Biochemist: Which surface does this 75-residue minibinder cover on the surface composition regulator from Serratia?

The target sequence is MVNSVNRHLAAYSSNMDFLASSIALMEWQGREIDAGKVAGNMSESQSHLFFERLNYFRQLYQATSMAEHSL

The starting binder is PKKFTADNLKRELALRYVRTNLGVSPELEAMSNGELFELLPEFAEFFGSQLEPYGHDEYDFIAALREAIKEEAAQ

Folding the sequences together gives this model.
Amino acid sequence: MVNSVNRHLAAYSSNMDFLASSIALMEWQGREIDAGKVAGNMSESQSHLFFERLNYFRQLYQATSMAEHSL
Amino acid sequence: PKKFTADNLKRELALRYVRTNLGVSPELEAMSNGELFELLPEFAEFFGSQLEPYGHDEYDFIAALREAIKEEAAQ
């Protein structure tokens, strides 16, 4: 019904976050991933969103690791 | 391999998606690739598009998702 439009928009935003968080997690686990190649098919605005979310999740995983070491 | 290929990324994304979003169930295990595609069309299209520089499409990603479901169910 009407929710399909909202579902598509939410799914896109959720998929971008899932991709970015997955990449950040893999990097945190020691994997080497070329984030620029991952974003290779993205438009300029999509790429900016992806890297913004990627940096957010990178910082999140780093903060968790630093908190554990600080204790 | 040391370099993270589209196949490796595709598989790791599919596994994580099962673990965090889908879970496993007898219904999911029984689905064909076509049924999975109808369940998750935006997911398949989005990730197929992001992996297309590596030469894969949304159907390749749905197949990876199906294999991830089987792998998680076997645990």

Structural biologist: It covers a largely hydrophobic helical face, including the target's Phe18, Leu19 and Met26, and the stretch that follows through Met42, mainly using its own first and fourth helices. All structures and outcomes here are computed, not measured.

Biochemist: Binder Arg16, in the first helix, lies against target Phe18, Ser21, Ser22 and Leu25, hydrogen bonding to both serines. How does alanine in its place affect the favourability of binding?

Structural biologist: It is predicted to go down. The candidate has no reliable pose, but alanine may be too small to cover that patch.

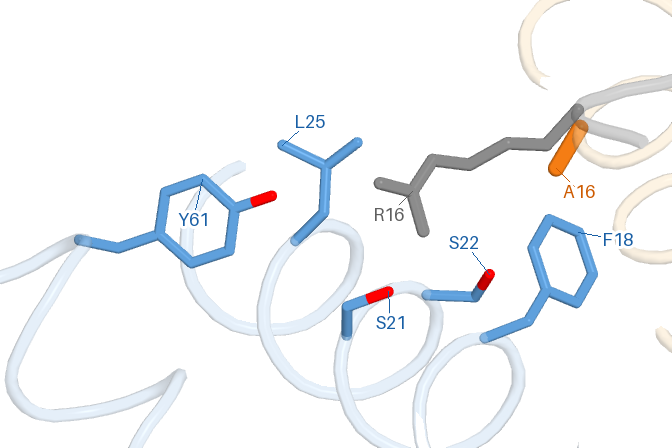
Alanine (orange) in place of Arg16 (gray), overlaid on the earlier pose, with target Phe18, Ser21, Ser22 and Leu25 in blue. Throughout, dashed lines are the polar contacts of just the one model drawn; the text counts only contacts that most of the models share.

Biochemist: Binder Leu13, in the same helix, touches target Leu19 and Met26. Is valine in its place enhancing, neutral or detrimental?

Structural biologist: Detrimental to predicted affinity. Its contacts are uncertain, though the shorter valine may not reach as far into this hydrophobic surface.

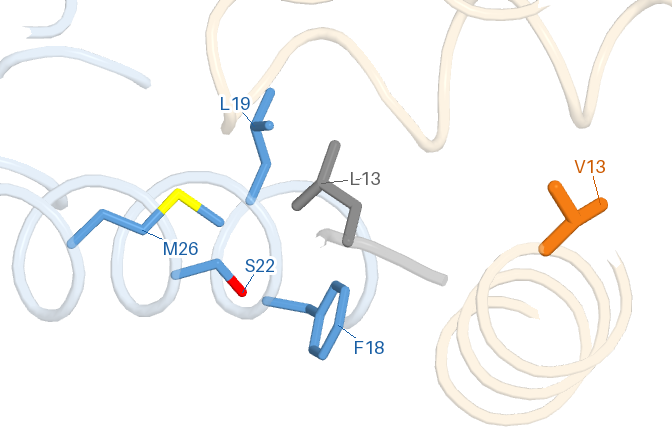
Valine in place of Leu13, overlaid on the earlier pose near target Leu19 and Met26.

Biochemist: Neighbouring binder Glu12 rests on target Met26. What does phenylalanine in its place do to binding strength?

Structural biologist: Predicted strength decreases. No dependable arrangement emerges, so the reason is unclear.

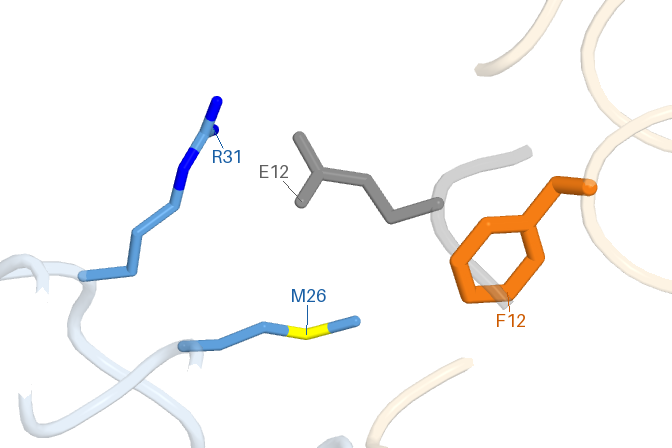
Phenylalanine in place of Glu12, overlaid on the earlier pose near target Met26 and Arg31.

Biochemist: Binder Leu9 and Glu12 touch target Met26, and binder Tyr17 touches target Phe18. How does binding respond to tryptophan in place of Leu9, isoleucine in place of Glu12 and aspartate in place of Tyr17?

Structural biologist: It is computed to be less favourable, with no clear placement. Crowding by tryptophan or charge beside an aromatic ring could contribute, but the substitutions cannot be separated.

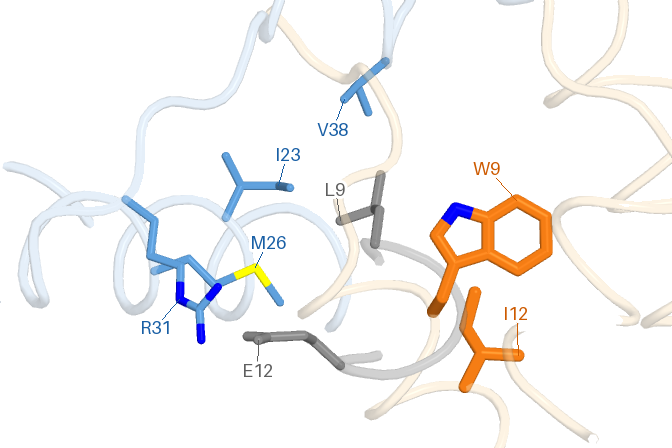
Tryptophan and isoleucine in place of Leu9 and Glu12, overlaid on the earlier pose near target Ile23 and Met26.

Biochemist: In the binder's fourth helix, Phe47 meets target Asn15, Phe18 and Leu19. How would you classify glutamate in its place?

Structural biologist: As detrimental in the prediction. The pose is unresolved, but burying a carboxylate against hydrophobic side chains would probably be costly.

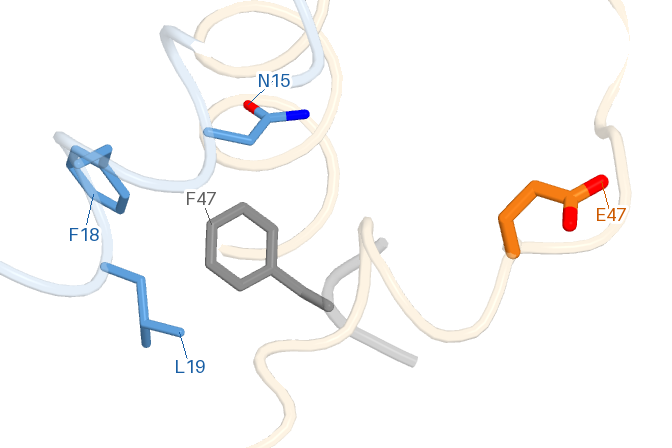
Glutamate in place of Phe47, overlaid on the earlier pose near target Asn15, Phe18 and Leu19.

Biochemist: Binder Leu13, Tyr17 and Phe47 together cover target Asn15, Phe18, Leu19 and Met26. What is the impact of phenylalanine in place of Leu13, with isoleucine in place of both Tyr17 and Phe47?

Structural biologist: Modelled binding weakens, and the contacts cannot be trusted. All three new side chains are hydrophobic, which suggests that shape matters too.

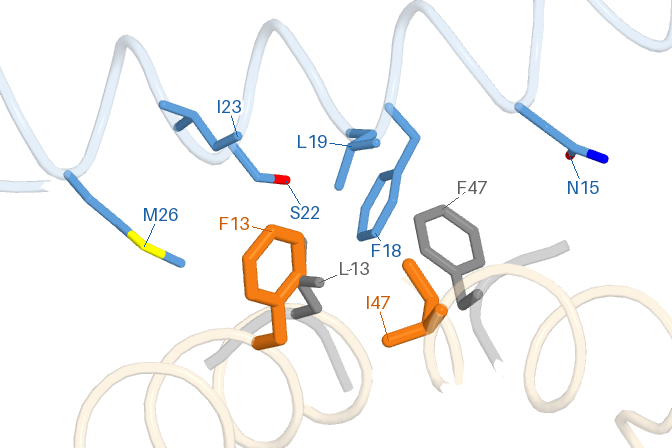
Phenylalanine and isoleucine in place of Leu13 and Phe47, with target Phe18, Leu19 and Met26.

Biochemist: How is favourability affected by serine in place of Leu13, the binder's contact with target Leu19 and Met26?

Structural biologist: It falls sharply in the prediction, leaving no convincing pose. Small, polar serine presumably gives up more hydrophobic contact than valine does.

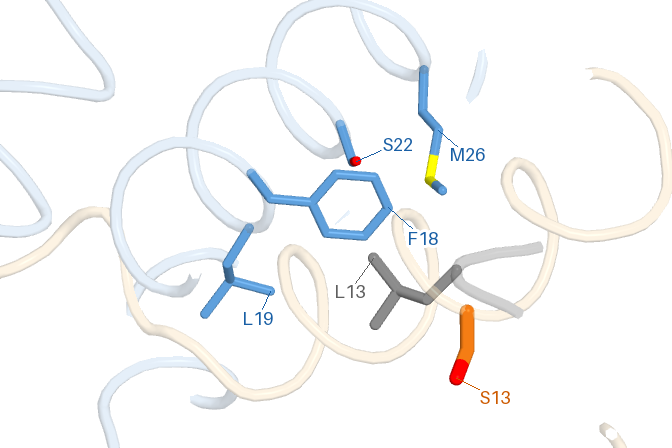
Serine in place of Leu13, overlaid on the earlier pose near target Leu19 and Met26.

Biochemist: Does tyrosine in place of binder Arg16, which spans target Phe18, Leu25 and the two serines, help, hurt or do neither?

Structural biologist: It is expected to hurt affinity. The geometry is uncertain, but a rigid ring may fit poorly where an aliphatic chain lies.

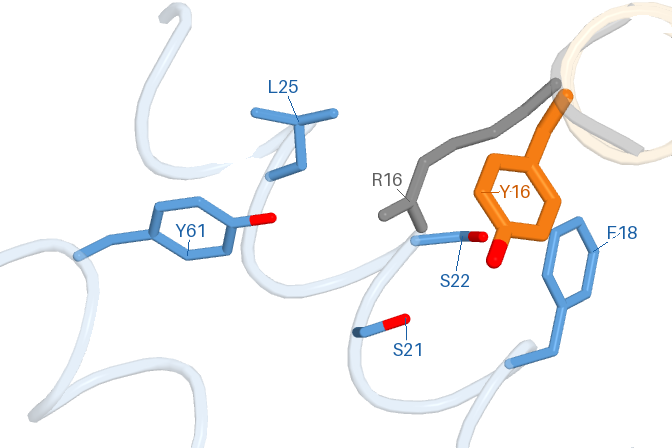
Tyrosine in place of Arg16, overlaid on the earlier pose near target Phe18, Ser21, Ser22 and Leu25.

Biochemist: Binder Glu12 touches target Met26, binder Glu42 hydrogen bonds to target His8, and binder Phe46 sits against target Tyr12, Asn15, Met16 and Leu19. What happens with tryptophan in place of Glu12 and glutamine in place of both Glu42 and Phe46?

Structural biologist: Computed binding strength decreases, without a settled pose. Losing the broad aromatic contact is one plausible cause among three.

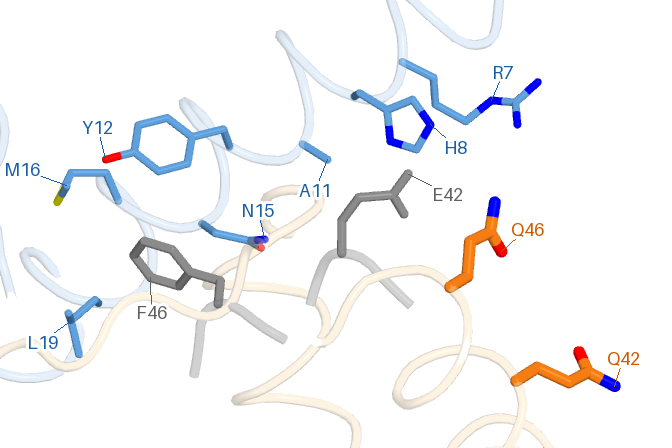
Glutamine in place of Phe46 and Glu42, overlaid on the earlier pose near target His8, Tyr12, Met16 and Leu19.

Biochemist: Phe4, in a binder loop, touches target Met26, Arg31 and Ile33. How does histidine in its place affect favourability?

Structural biologist: It is essentially unaffected in the prediction. Histidine makes no consistent target contact, so the phenylalanine's packing seems dispensable. The starting binder remains the best design so far.

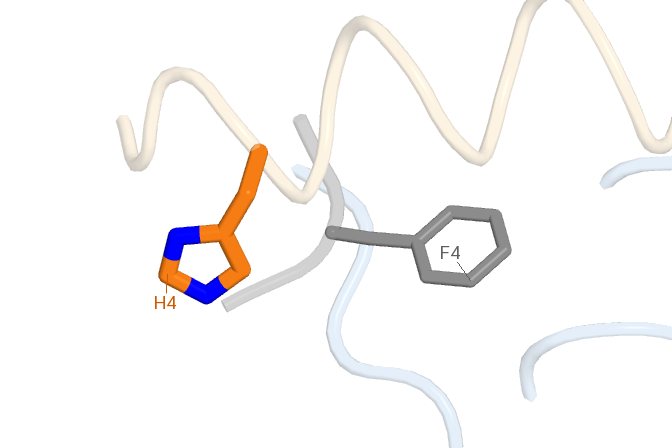
Histidine in place of Phe4, with the old binder overlaid on the new pose and no target residue near enough to draw.

Biochemist: Binder Gln50 touches target Met42, while binder Leu13 and Arg16 cover the target helix from Phe18 to Met26. How would you classify isoleucine in place of both Leu13 and Gln50, with valine in place of Arg16?

Structural biologist: Neutral for predicted affinity, so none is kept. Binder Ile13 retains only target Met26, Val16 retains target Phe18 and Leu25, and Ile50 reaches target Leu19, Val38 and Met42. Binder Phe4 shifts from target Met26 and Arg31 to Asp34 and Lys37, and binder Lys2 nears the similarly charged target Arg31. Gains and losses may cancel.

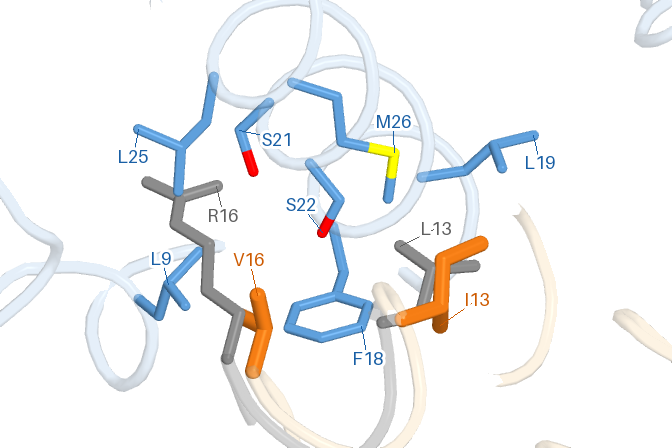
Valine and isoleucine in place of Arg16 and Leu13, with target Phe18, Leu25 and Met26.

Biochemist: Binder Phe4 lies on target Met26, Arg31 and Ile33, Glu42 bonds to target His8, and Glu52 grazes target Asn41. What is the impact of aspartate in place of Phe4, histidine in place of Glu42 and lysine in place of Glu52?

Structural biologist: Binding is predicted to weaken. Charge changes at several sites, and without a credible pose no single substitution can be blamed.

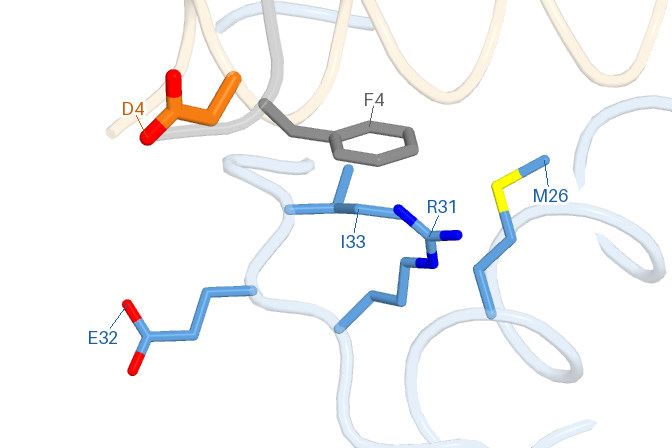
Aspartate in place of Phe4, overlaid on the earlier pose near target Met26, Arg31 and Ile33.

Biochemist: Binder Tyr17 and Phe47 share target Phe18, and binder Tyr54 leans on target Lys37. How does favourability change with methionine in place of Tyr17, histidine in place of Phe47 and glutamate in place of Tyr54?

Structural biologist: It goes down in the modelling. Placement is doubtful, though reduced aromatic packing could explain the combined effect.

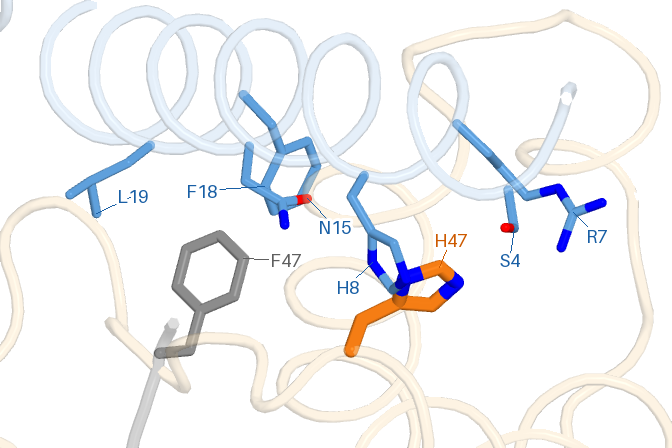
Histidine in place of Phe47, overlaid on the earlier pose near target Asn15, Phe18 and Leu19.

Biochemist: Phe43, in the binder's fourth helix, only brushes target Asn15. Is glutamate in its place enhancing, neutral or detrimental?

Structural biologist: Strongly enhancing for predicted affinity, making this the best design so far. Glutamate also just brushes that asparagine, and binder Pro53 loses contact with target Asn41. The contacts do not explain the gain.

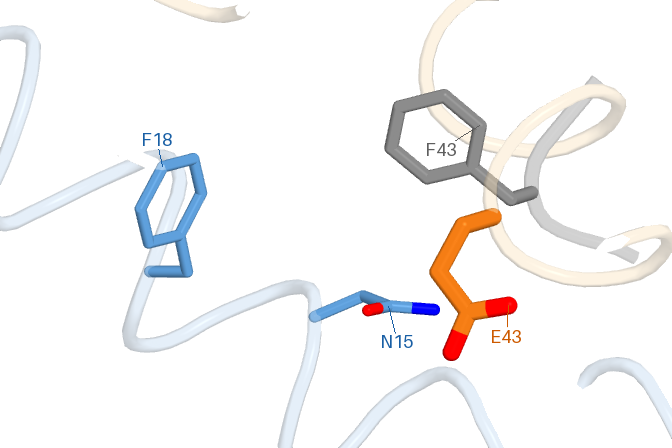
Glutamate in place of Phe43, with target Asn15 and Phe18.

Biochemist: With Glu43 carried forward, what does alanine in place of binder Phe46 do to binding strength? The ring covers target Tyr12, Asn15, Met16 and Leu19.

Structural biologist: Predicted strength decreases greatly, so phenylalanine stays. Alanine reaches only target Asn15, and binder Tyr54 loses contact with target Val38. A methyl group probably leaves much of the ring's hydrophobic patch uncovered.

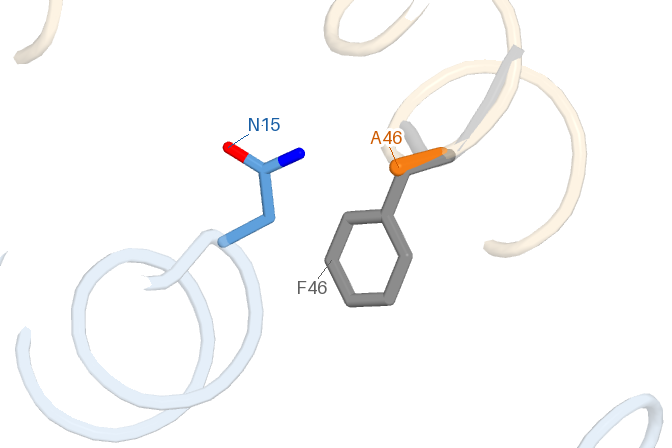
Alanine in place of Phe46 beside target Asn15, with the old binder overlaid on the new pose.

Biochemist: In the best design so far, Gln50 of the fourth helix touches target Leu19 and Met42. How does valine in its place affect favourability?

Structural biologist: It is predicted to go up, and valine is kept. It touches only target Leu19, but a compact nonpolar group may suit that leucine better than an amide that must shed water.

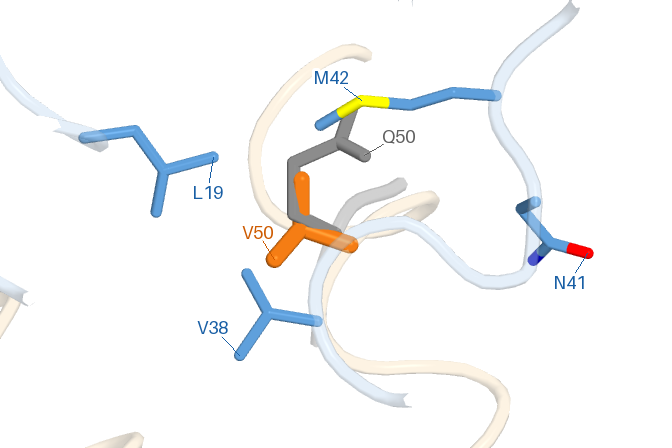
Valine in place of Gln50, with target Leu19, Val38 and Met42.

Biochemist: Binder Phe4 still touches target Met26, Arg31 and Ile33, binder Asn8 has no stable partner, and binder Arg16 bonds to target Ser21 and Ser22. How would you classify isoleucine in place of Phe4, glutamate in place of Asn8 and leucine in place of Arg16?

Structural biologist: Enhancing, by prediction, and all three carry forward. Binder Ile4 rests on target Arg31 and Ile33 and forms a backbone hydrogen bond with target Glu32. Binder Glu8 makes a salt bridge with target Arg31. Binder Leu16 covers target Phe18, Ser22 and Leu25 without the serine hydrogen bonds. Charge pairing and aliphatic packing may both help, but the credit belongs to the set.

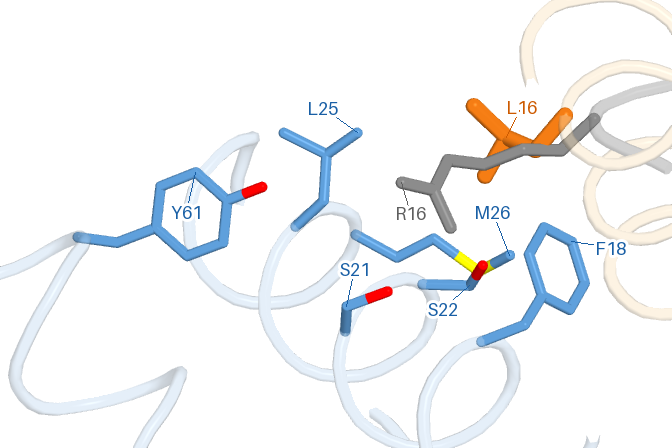
Leucine in place of Arg16, with target Phe18, Ser22 and Leu25.

Biochemist: Binder Lys2 and Ser49 make backbone hydrogen bonds with target Glu32 and Asn41 respectively, and binder Val50 touches target Leu19. What is the impact of serine in place of Lys2, glutamate in place of Ser49 and isoleucine in place of Val50?

Structural biologist: Expected binding strength is about the same, so these are not adopted. Those contacts persist, and binder Ser2 adds hydrogen bonds to target Gly30 and Arg31, while binder Phe47 loses target Asn15. The extra bonds may merely replace bonds to water.

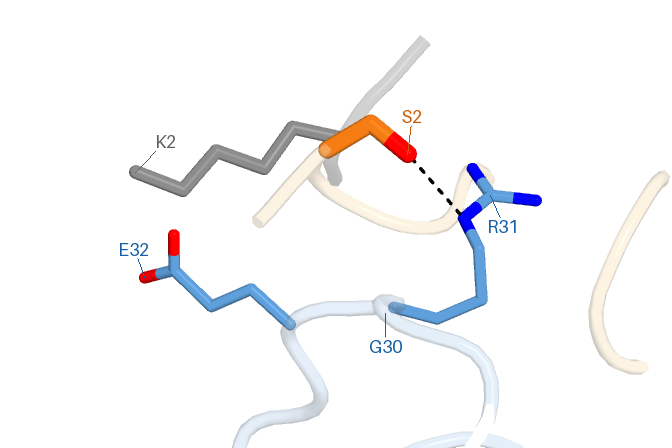
Serine in place of Lys2, with target Gly30, Arg31 and Glu32.

Biochemist: Which candidate ranks best overall?

Structural biologist: The one carrying Ile4, Glu8, Leu16, Glu43 and Val50. It is predicted to bind far better than the start, with a confidently modelled interface.

Its sequence is PKKITADELKRELALLYVRTNLGVSPELEAMSNGELFELLPEEAEFFGSVLEPYGHDEYDFIAALREAIKEEAAQ

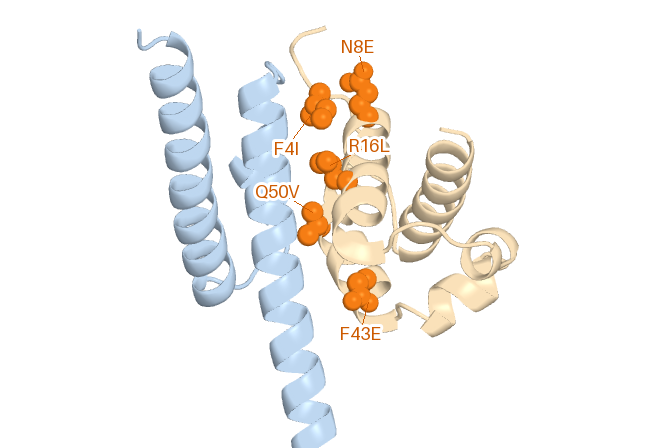
The whole final complex, with the target pale blue, the binder pale orange and side chains that differ from the start as orange spheres.

Biochemist: What does this target want from a binder?

Structural biologist: The predictions favour a well-fitted hydrophobic centre. The clearest cases are binder Phe46 over target Tyr12, Met16 and Leu19, and binder Leu13 against target Leu19 and Met26, supported by binder Phe47 on target Phe18. They also favour compact valine at binder position 50 and, for reasons the contacts leave open, glutamate at 43. As a group, they favour leucine at 16 against target Phe18 and Leu25, isoleucine at 4 along the target loop, and glutamate at 8 opposite target Arg31.

They argue against shrinking binder Leu13 or Phe46, putting an acid at 47, alanine or tyrosine at 16, or phenylalanine at 12. Extra bulk or extra hydrogen bonds alone do not assure better predicted binding, since each side chain needs the size and shape of the patch it covers.